The starting design is a 63-residue minibinder that rests two helices against its target, a polyketide cyclase from Solirubrobacterales, and extends its C-terminal tail to the target's strands.

Starting design: QDFENMSFEERMEYAARQMLRKLRRLLRRARDDDGDGLSDEDVDRIALIIVLIIYFPQMHTPF

Target: MSHNTIVIEASAERVFAVLSDAFAYGQWVVGSETILDADPEFPATGSRFRHRVGSGPVKVRDYTEVVDGNPPYRLELLARARPLLGSAHVTMLVEPRGEASAFVTMIEHAATLPSRLVLNPLSDPLVHLRNAESLRRLKRLAEHGEAATATGPASAAAAGR

This is the structural model for those sequences.
Amino acid sequence: MSHNTIVIEASAERVFAVLSDAFAYGQWVVGSETILDADPEFPATGSRFRHRVGSGPVKVRDYTEVVDGNPPYRLELLARARPLLGSAHVTMLVEPRGEASAFVTMIEHAATLPSRLVLNPLSDPLVHLRNAESLRRLKRLAEHGEAATATGPASAAAAGR
Amino acid sequence: QDFENMSFEERMEYAARQMLRKLRRLLRRARDDDGDGLSDEDVDRIALIIVLIIYFPQMHTPF
């Protein structure tokens, strides 16, 4: 299990708008470069986005599914890697810290046996560093990025006010 | 000391190097307890392979 927290100097709603933009995950999640597509209802419960993972000649498709959510406070994801990686459960918590600031927490744990081999105690320091970097990228995107802001009506509606 | 000034890649490499050092120590201790014939080079090779298997997914797969 990995537990990471960061302060983001943006409203909880702004942070959650970024979390609601499936294509932004390629920008902030370490290891995710290409988002192939996303369900139009993302991040509604059961909705998915797909991304290509891997390096060099070994690439697989992977999808992330919304298990549950309570905008703008909580988003729970199941990241499924196929065929060799298994699943990870990721909880994003967004706690308002004032109108223009939030505590953002990322909790990750193995959901299946293959994921436990990757997320075991030997690998935990590496997972912690990786998720800390993902949160730093999320912070930059939420504070300075444009992709998930409410500049577009569709993006604002997707943020699920 | 300068960990906070490191880039992400440098922090990951540092952490992987620390893991490699710990794993070599553990494998050498297990070898010495069993009294088997693994050379220091064999132990180092095994440790490196294990670390690479753990490290690579952290850089190239999401979550």
């Amino acid at each position: 299990m990995s537990h990471n927290t960061i302060v983001i100097e943006a409203s909880a709603e702004r942070v959650f708008a970024v979390l609601s933009d499936a294509f932004a995950y390629g920008q902030w999640v370490v290891g995710s470069e290409t988002i192939l597509d996303a369900d139009p209802e993302f991040p509604a419960t059961g909705s998915r986005f797909r991304h290509r993972v891997g390096s060099g000649p070994v690439k697989v498709r992977d999808y992330t599914e919304v298990v549950d959510g309570n905008p703008p406070y909580r988003l729970e994801l199941l990241a499924r890697a196929r065929p060799l990686l298994g699943s990870a459960h990721v909880t994003m918590l967004v706690e308002p810290r004032g109108e223009a600031s939030a505590f953002v927490t990322m909790i990750e744990h193995a959901a299946t046996l293959p994921s436990r081999l990757v997320l075991n105690p030997l690998s935990d320091p590496l997972v912690h560093l990786r998720n800390a970097e993902s949160l730093r990228r999320l912070k930059r995107l939420a504070e300075h990025g444009e992709a998930a802001t409410a500049t577009g009506p569709a993006s604002a509606a997707a943020a699920g006010r | 000391q300068d960990f906070e000034n490191m880039s992400f890649e440098e922090r990951m490499e540092y952490a992987a190097r620390q893991m490699l050092r710990k794993l070599r120590r553990l494998l050498r201790r297990a070898r010495d307890d069993d009294g088997d014939g693994l050379s220091d080079e064999d132990v180092d090779r095994i440790a490196l392979i294990i670390v690479l298997i753990i490290y690579f997914p952290q850089m190239h797969t999401p979550f």

Both binder helices meet a helical stretch of the target around Leu126, Leu129 and Arg130. Binder His60 makes a backbone-to-backbone hydrogen bond with target Gly54, and the tail ends with binder Phe63 among hydrophobic target side chains. All structures and binding effects described here are predicted by computation, and none has been measured.

Each variant mutates the working design, meaning the best binder so far, which at first is the starting design.

## Isoleucine at 12

What does Met12→Ile do in the binder's first helix?

It gives a far poorer predicted binder. Met12 lies against target Leu126 and Leu129, whereas the variant cannot be placed reliably on the target. Isoleucine is also hydrophobic, but it branches next to the backbone and may lack methionine's flexible reach.

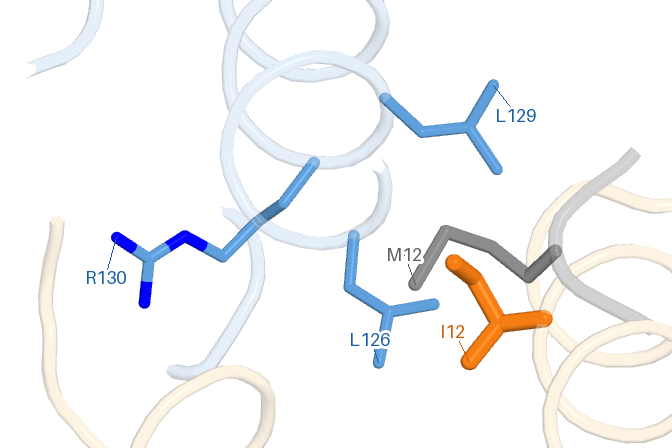
Met12→Ile is shown near target Leu126, Leu129 and Arg130, with the old side chain gray, the new one orange and target residues blue. Only one of the repeated predictions is pictured each time, with dashes for its possible hydrogen bonds; the text follows the consensus of the predictions, so the two can differ.

## Positions 12 and 63

What if Met12→Ile comes with Phe63→Leu in the tail?

The pair ranks far worse, with no dependable binding position. Phe63 sits among target Tyr25, Val29, Ala79, Val90 and Met106, a pocket that leucine might underfill. Met12→Ile is very damaging alone, however, so leucine's own effect is unknown.

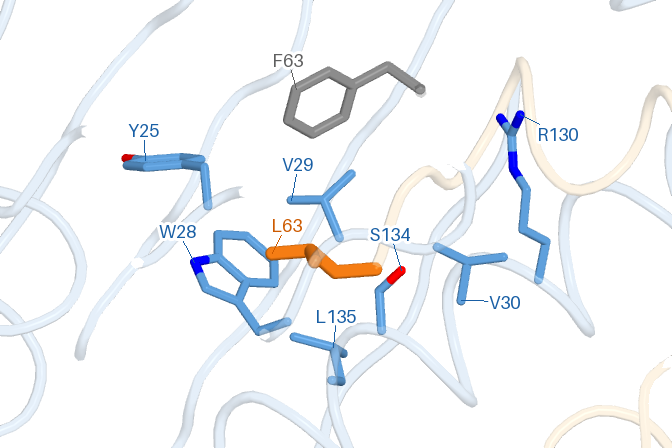
Phe63→Leu, overlaid on the earlier pose, appears near target Tyr25, Trp28, Val29 and Arg130.

## Positions 11 and 63

How does the design respond to Arg11→Tyr and Phe63→Ile?

The modelled interface deteriorates sharply, and the binder's placement becomes uncertain. Tyrosine removes a first-helix positive charge close to target Arg136, while isoleucine takes away the tail's aromatic ring. Lost packing may outweigh any relief from repulsion, though the effects cannot be separated.

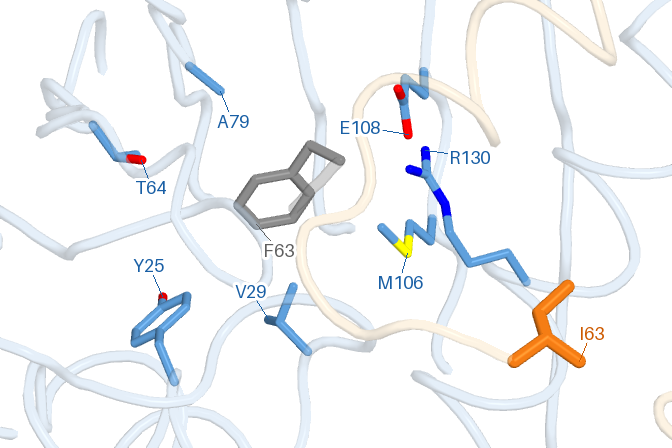
Phe63→Ile is superimposed on the earlier pose beside target Tyr25, Val29, Ala79 and Met106.

## Positions 16 and 56

What comes of Ala16→Gly and Phe56→Gln, one in each helix?

Together they are predicted to be very harmful, and no trustworthy complex emerges. Ala16 only grazes target Leu126, as Phe56 does target Ser55, so the contacts explain little. Glycine's flexibility could weaken the first helix.

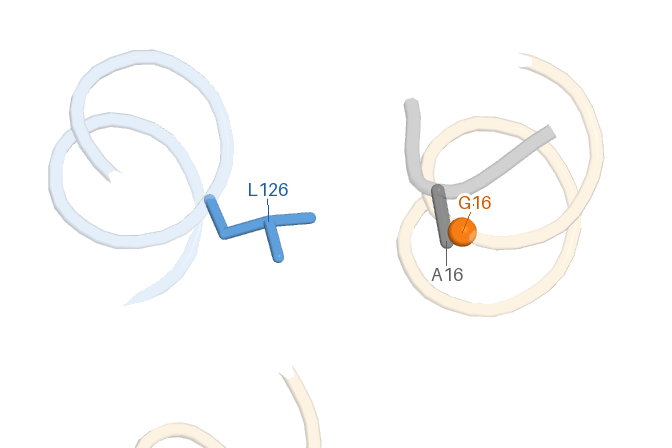
Ala16→Gly is shown with target Leu126.

## Positions 36 and 56

How do Asp36→Ser, in the loop between the helices, and Phe56→His fare?

This variant ranks far worse and has no reliable placement. Asp36 makes no lasting target contact and Phe56 merely brushes target Ser55, which leaves the loss unexplained. Both replacements of Phe56 accompany a large decline, but neither is tested alone.

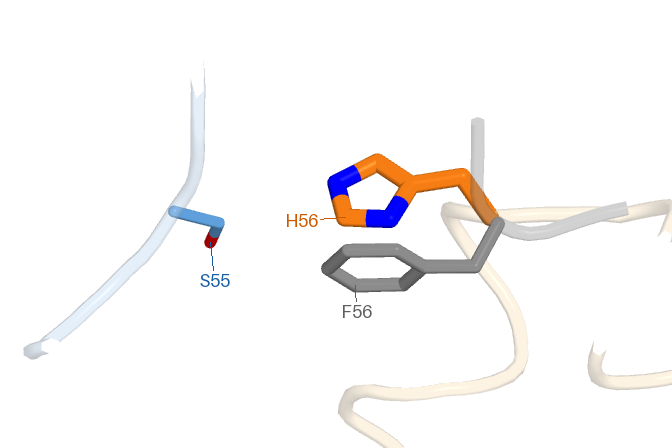
Phe56→His, laid over the earlier pose, is drawn beside target Ser55.

## Leucine at 62

What is the effect of Pro62→Leu in the tail?

The result is a far poorer predicted binder, whose position on the target is unresolved. Pro62 nestles against target Ser32, His51 and Val53. Its ring restricts the backbone and may help aim binder Phe63 into the pocket, a constraint leucine cannot supply.

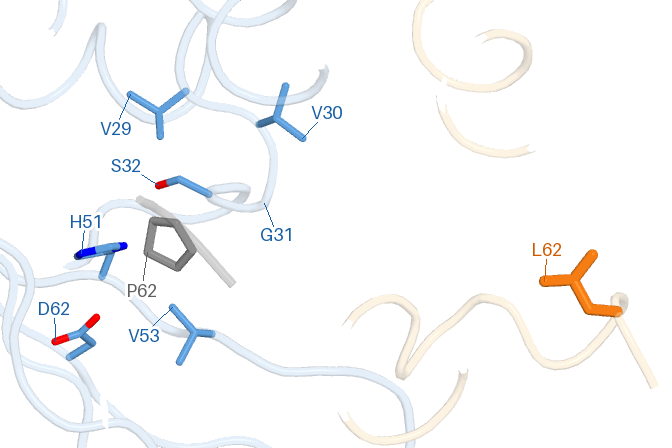
Pro62→Leu is overlaid on the earlier pose near target Ser32, His51 and Val53.

## Serine at 62

What about a small polar residue, with Pro62→Ser?

It too ranks far worse, without a credible bound arrangement. Serine is unlikely to crowd target His51 or Val53, so excess bulk cannot readily explain both replacements. Loss of proline's shape and rigidity is more plausible.

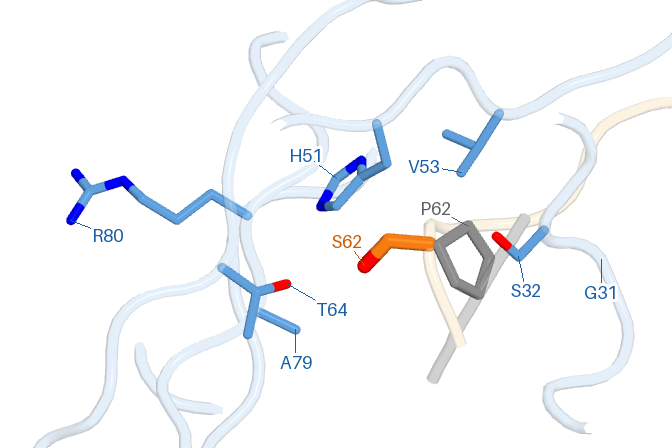
Pro62→Ser appears with target Gly31, Ser32, His51 and Val53.

## Tyrosine at 62

How does an aromatic residue compare, with Pro62→Tyr?

The mutation is predicted to be very harmful. Tyrosine could in principle stack with target His51, yet the binder finds no convincing position. Aliphatic, polar and aromatic replacements all fare alike, suggesting that the tail depends on proline itself.

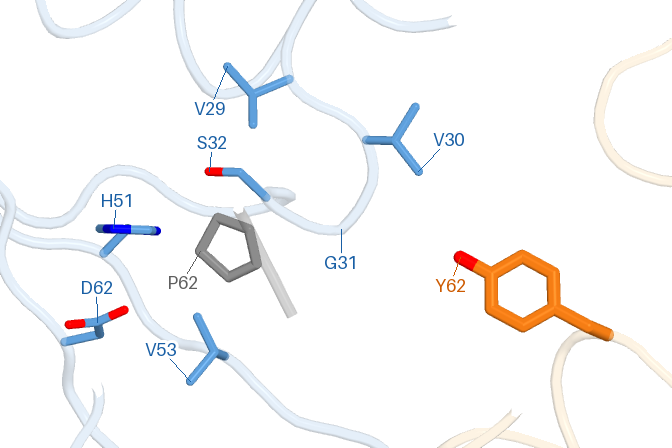
Pro62→Tyr is set onto the earlier pose among target Ser32, His51 and Val53.

## Leucine at 58

What happens with Gln58→Leu in the second helix?

The modelled interface improves, and this variant becomes the working design. Gln58 touches target Leu126 and Arg130 and hydrogen-bonds to the latter. Leucine gives up that bond, keeps both neighbours and adds target Val118 and Val127. This largely hydrophobic patch appears to reward nonpolar packing more than the hydrogen bond.

Elsewhere, binder Ala15, Pro57 and His60 gain packing against target Leu126, Val118 and Gly54, respectively, while binder Tyr55 leaves target Leu126.

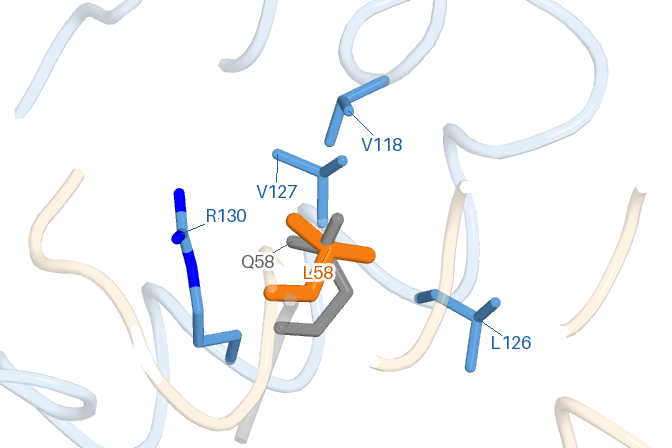
Gln58→Leu is shown with target Val118, Leu126, Val127 and Arg130.

## Asparagine at 11, methionine at 63

With Leu58 in place, what do Arg11→Asn and Phe63→Met do?

They make a far poorer predicted binder that cannot be positioned with confidence. Asparagine removes the charge near target Arg136. Methionine is hydrophobic, but may not reproduce the flat ring's fit against target Trp28, Val29, Ala79, Val90 and Met106. Either mutation could be responsible.

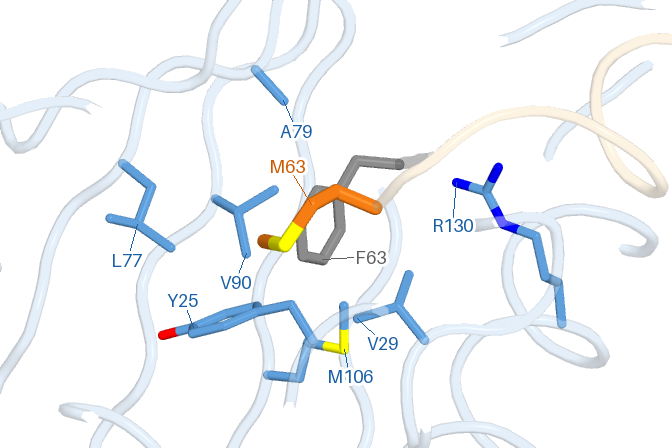
Phe63→Met is drawn among target Val29, Ala79, Val90 and Met106.

## Positions 54 and 63

Where does a variant with Ile54→Ala and Phe63→Tyr rank?

It ranks far worse, and its bound geometry is uncertain. Alanine shortens a second-helix side chain that meets target Ser123, while tyrosine brings a hydroxyl to the tail's mostly nonpolar pocket. Lost packing, the cost of burying that hydroxyl, or both may contribute.

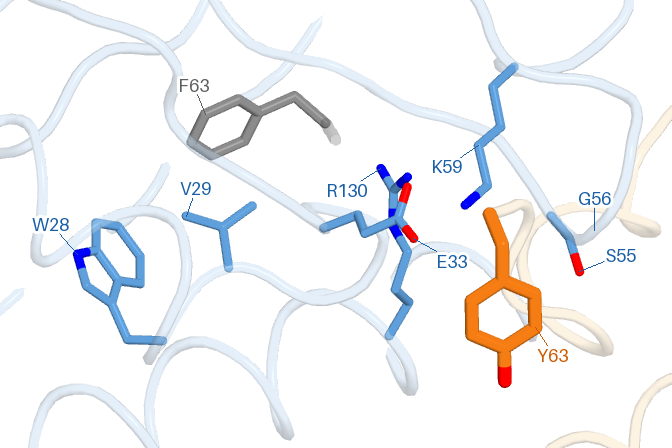
Phe63→Tyr, superimposed on the earlier pose, appears with target Trp28, Val29, Ser55 and Arg130.

## Isoleucine at 8

What does Phe8→Ile change in the first helix?

The modelled interface deteriorates. Phe8 spans target Val30, Arg130 and Glu133, but isoleucine reaches only the glutamate. A new salt bridge between binder Arg11 and target Glu133 apparently does not make up for the ring's broad surface.

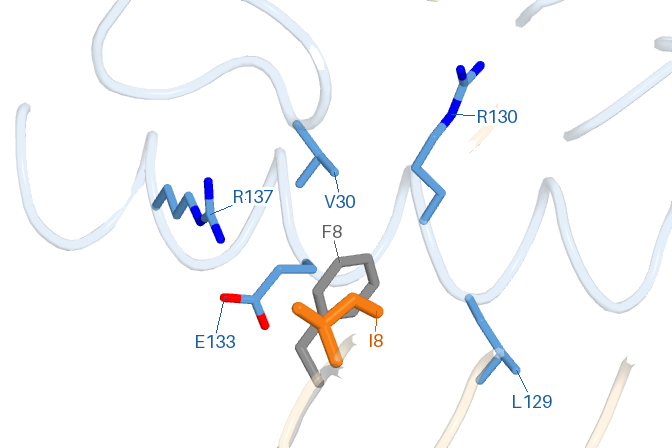
Phe8→Ile is shown beside target Val30, Arg130 and Glu133.

## Positions 11 and 61

What follows from Arg11→Lys and Thr61→Phe?

The pair is predicted to be harmless, ranking about the same, and is not carried forward. Lys11 touches target Leu129 but keeps a positive charge near target Arg136. In the tail, Phe61 retains threonine's contact with target Leu85 and its backbone hydrogen bond to target Arg130, and adds target Val53, Gly54, Val60, Ala81 and Leu84.

Meanwhile, binder Leu58 loses target Arg130 and binder Phe63 loses target Trp28. These losses may offset the wider packing.

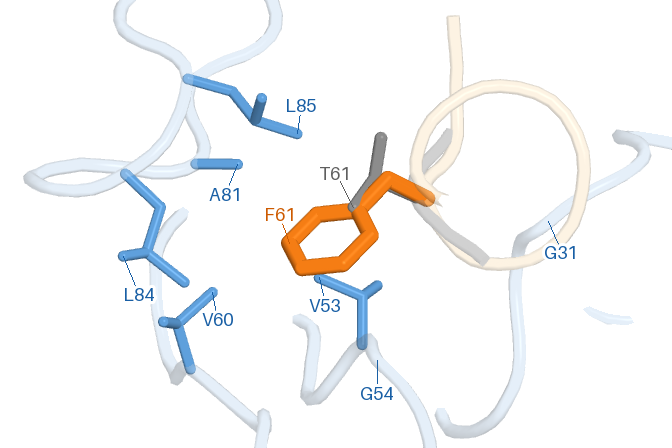
Thr61→Phe appears among target Val53, Val60, Ala81, Leu84 and Leu85.

## Positions 15 and 58

What if Ala15→Met is combined with the reversal Leu58→Gln?

This is a far poorer predicted binder. Ala15 touches target Leu126, whereas the longer methionine meets target Pro125 and Leu129. Gln58 makes a backbone hydrogen bond to target Arg130 but loses target Val118 and Val127, and binder Pro57 also parts from target Val118. That fits a preference for leucine at 58, although Met15 may share the blame.

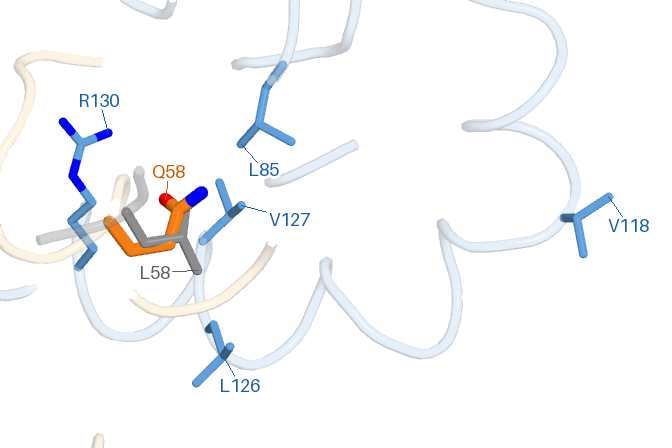
Leu58→Gln is drawn with target Val118, Leu126, Val127 and Arg130.

## Positions 3 and 58

How do Phe3→Val, near the N-terminus, and Leu58→Arg affect the design?

They are predicted to be very harmful, leaving no well-defined complex. Valine shrinks a side chain that rests on target Leu129. Arginine brings a positive charge to the hydrophobic patch beside target Arg130, probably a poor match, though it is not tested alone.

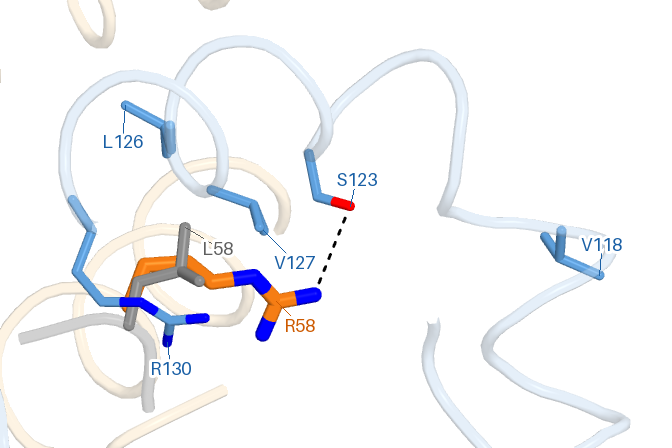
Leu58→Arg is shown near target Val118, Leu126, Val127 and Arg130.

## Positions 8 and 11

What do the charge changes Phe8→Lys and Arg11→Glu bring?

The variant ranks far worse and cannot be reliably placed. Glutamate might complement target Arg136, and lysine target Glu133, but nothing here confirms either pairing. Losing Phe8's ring is a plausible cost, given the decline with isoleucine there.

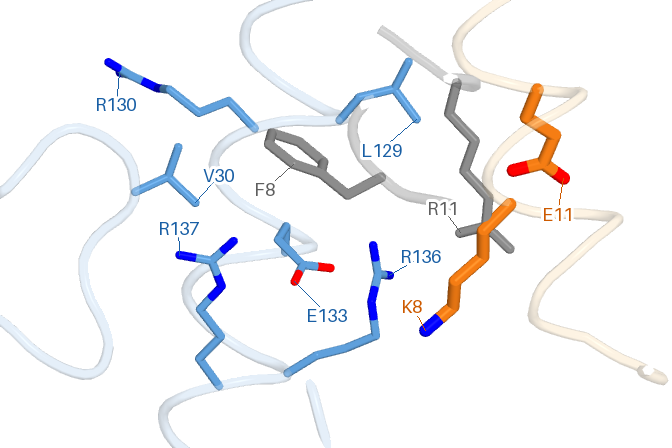
Phe8→Lys and Arg11→Glu are overlaid on the earlier pose near target Val30, Glu133 and Arg136.

## Positions 54 and 58

How does the second helix take Ile54→Phe with Leu58→Val?

The modelled interface deteriorates greatly. Phe54 keeps isoleucine's contact with target Ser123 and adds target Leu117 and Leu122. Val58 still meets target Leu126, Val127 and Arg130, with a backbone hydrogen bond to that arginine, but falls short of target Val118. Binder Ala15 also loses target Leu126. Valine's shorter reach may matter, or the larger ring may shift how the helices sit.

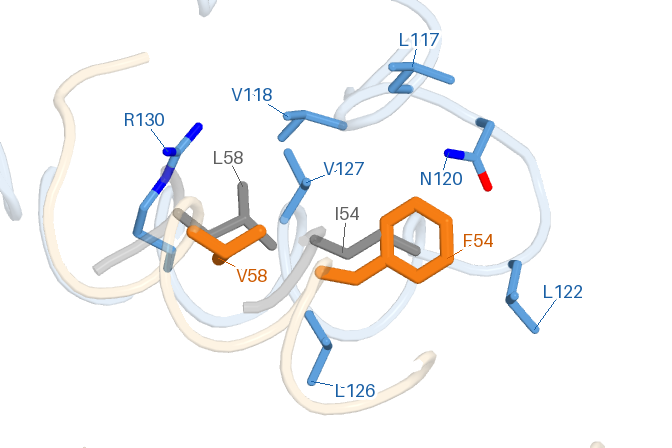
Leu58→Val and Ile54→Phe appear with target Leu117, Val118, Leu122, Leu126 and Val127.

## Positions 57 and 61

What is the result of Pro57→Ile with Thr61→Val?

The variant is a better predicted binder and becomes the working design, retaining Leu58. Ile57, in the second helix, touches target Leu85 and Val118 just as proline does. Val61 preserves the contact with target Leu85 and the backbone hydrogen bond to target Arg130.

With the partners unchanged, the gain may come from fit: valine swaps a hydroxyl for a methyl beside a leucine, and isoleucine may suit the helix better than proline. Neither can be credited alone. Binder Met19, Lys22 and Pro62 also gain target Ser123, Leu122 and Gly31, respectively, while binder Ile54 loses target Ser123 and binder Phe63 loses target Trp28.

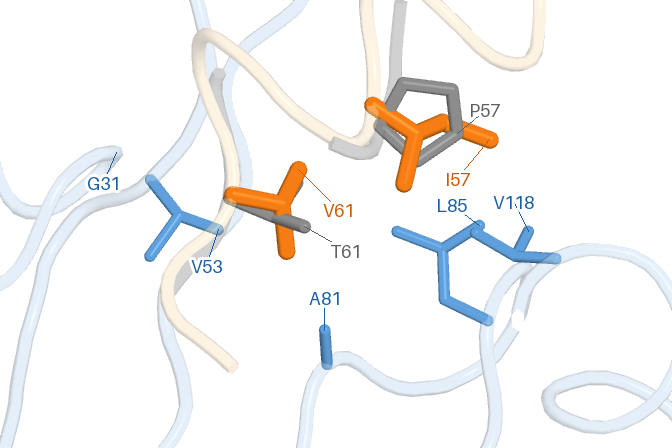
Thr61→Val and Pro57→Ile are drawn with target Val53, Ala81, Leu85 and Val118.

## Glutamate at 42

What does Asp42→Glu do in the second helix?

The ranking is essentially unchanged, and the working design keeps Asp42. Neither side chain makes a persistent target contact, and both carry the same charge, so there is probably little for the interface to register.

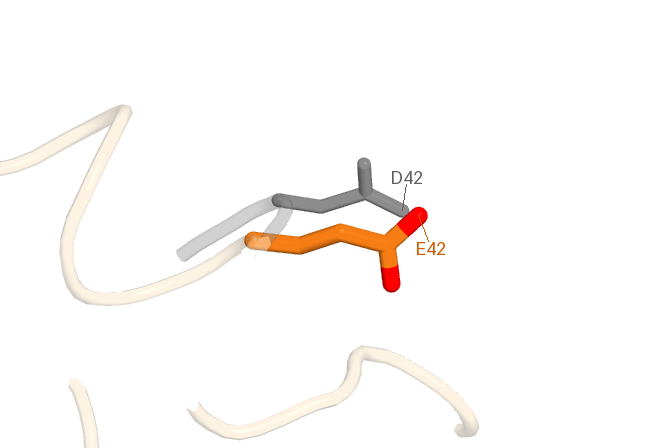
Asp42→Glu is shown with no target residue close enough to draw.

## The resulting design

The best design overall carries Pro57→Ile, Gln58→Leu and Thr61→Val. It ranks far better than the start, and its interface is predicted with confidence.

Final design: QDFENMSFEERMEYAARQMLRKLRRLLRRARDDDGDGLSDEDVDRIALIIVLIIYFILMHVPF

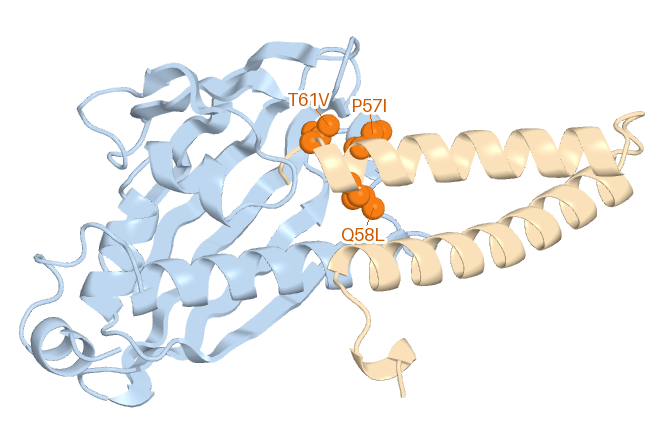
The whole final complex shows the target in pale blue and the binder in pale orange, with side chains that differ from the start as orange spheres.

## What the target wants from a binder

The predictions favor hydrophobic side chains of the proper shape along the target's helical surface. The clearest case is leucine at binder position 58, reaching target Val118, Leu126 and Val127. In the first helix they favor aromatic Phe8 against target Val30, Arg130 and Glu133, and flexible Met12 against target Leu126 and Leu129. Binder Ile57 and Val61 are favored as a pair beside target Leu85.

In the tail, they favor rigid Pro62 followed by Phe63 in the pocket of target Val29, Ala79, Val90 and Met106. Every variant lacking Phe63 ranks far worse, though each has a second mutation. Backbone hydrogen bonds complete the arrangement, from binder His60 to target Gly54 and from binder Val61 to target Arg130.

The predictions argue against replacing Pro62, putting isoleucine at 8 or 12, or leaving glutamine at 58. On the weaker evidence of paired mutations, they also discourage arginine or valine at 58 and the loss of Phe56. Bulk added simply to touch more of the target brings no predicted gain in these variants, where it comes with the loss of existing contacts.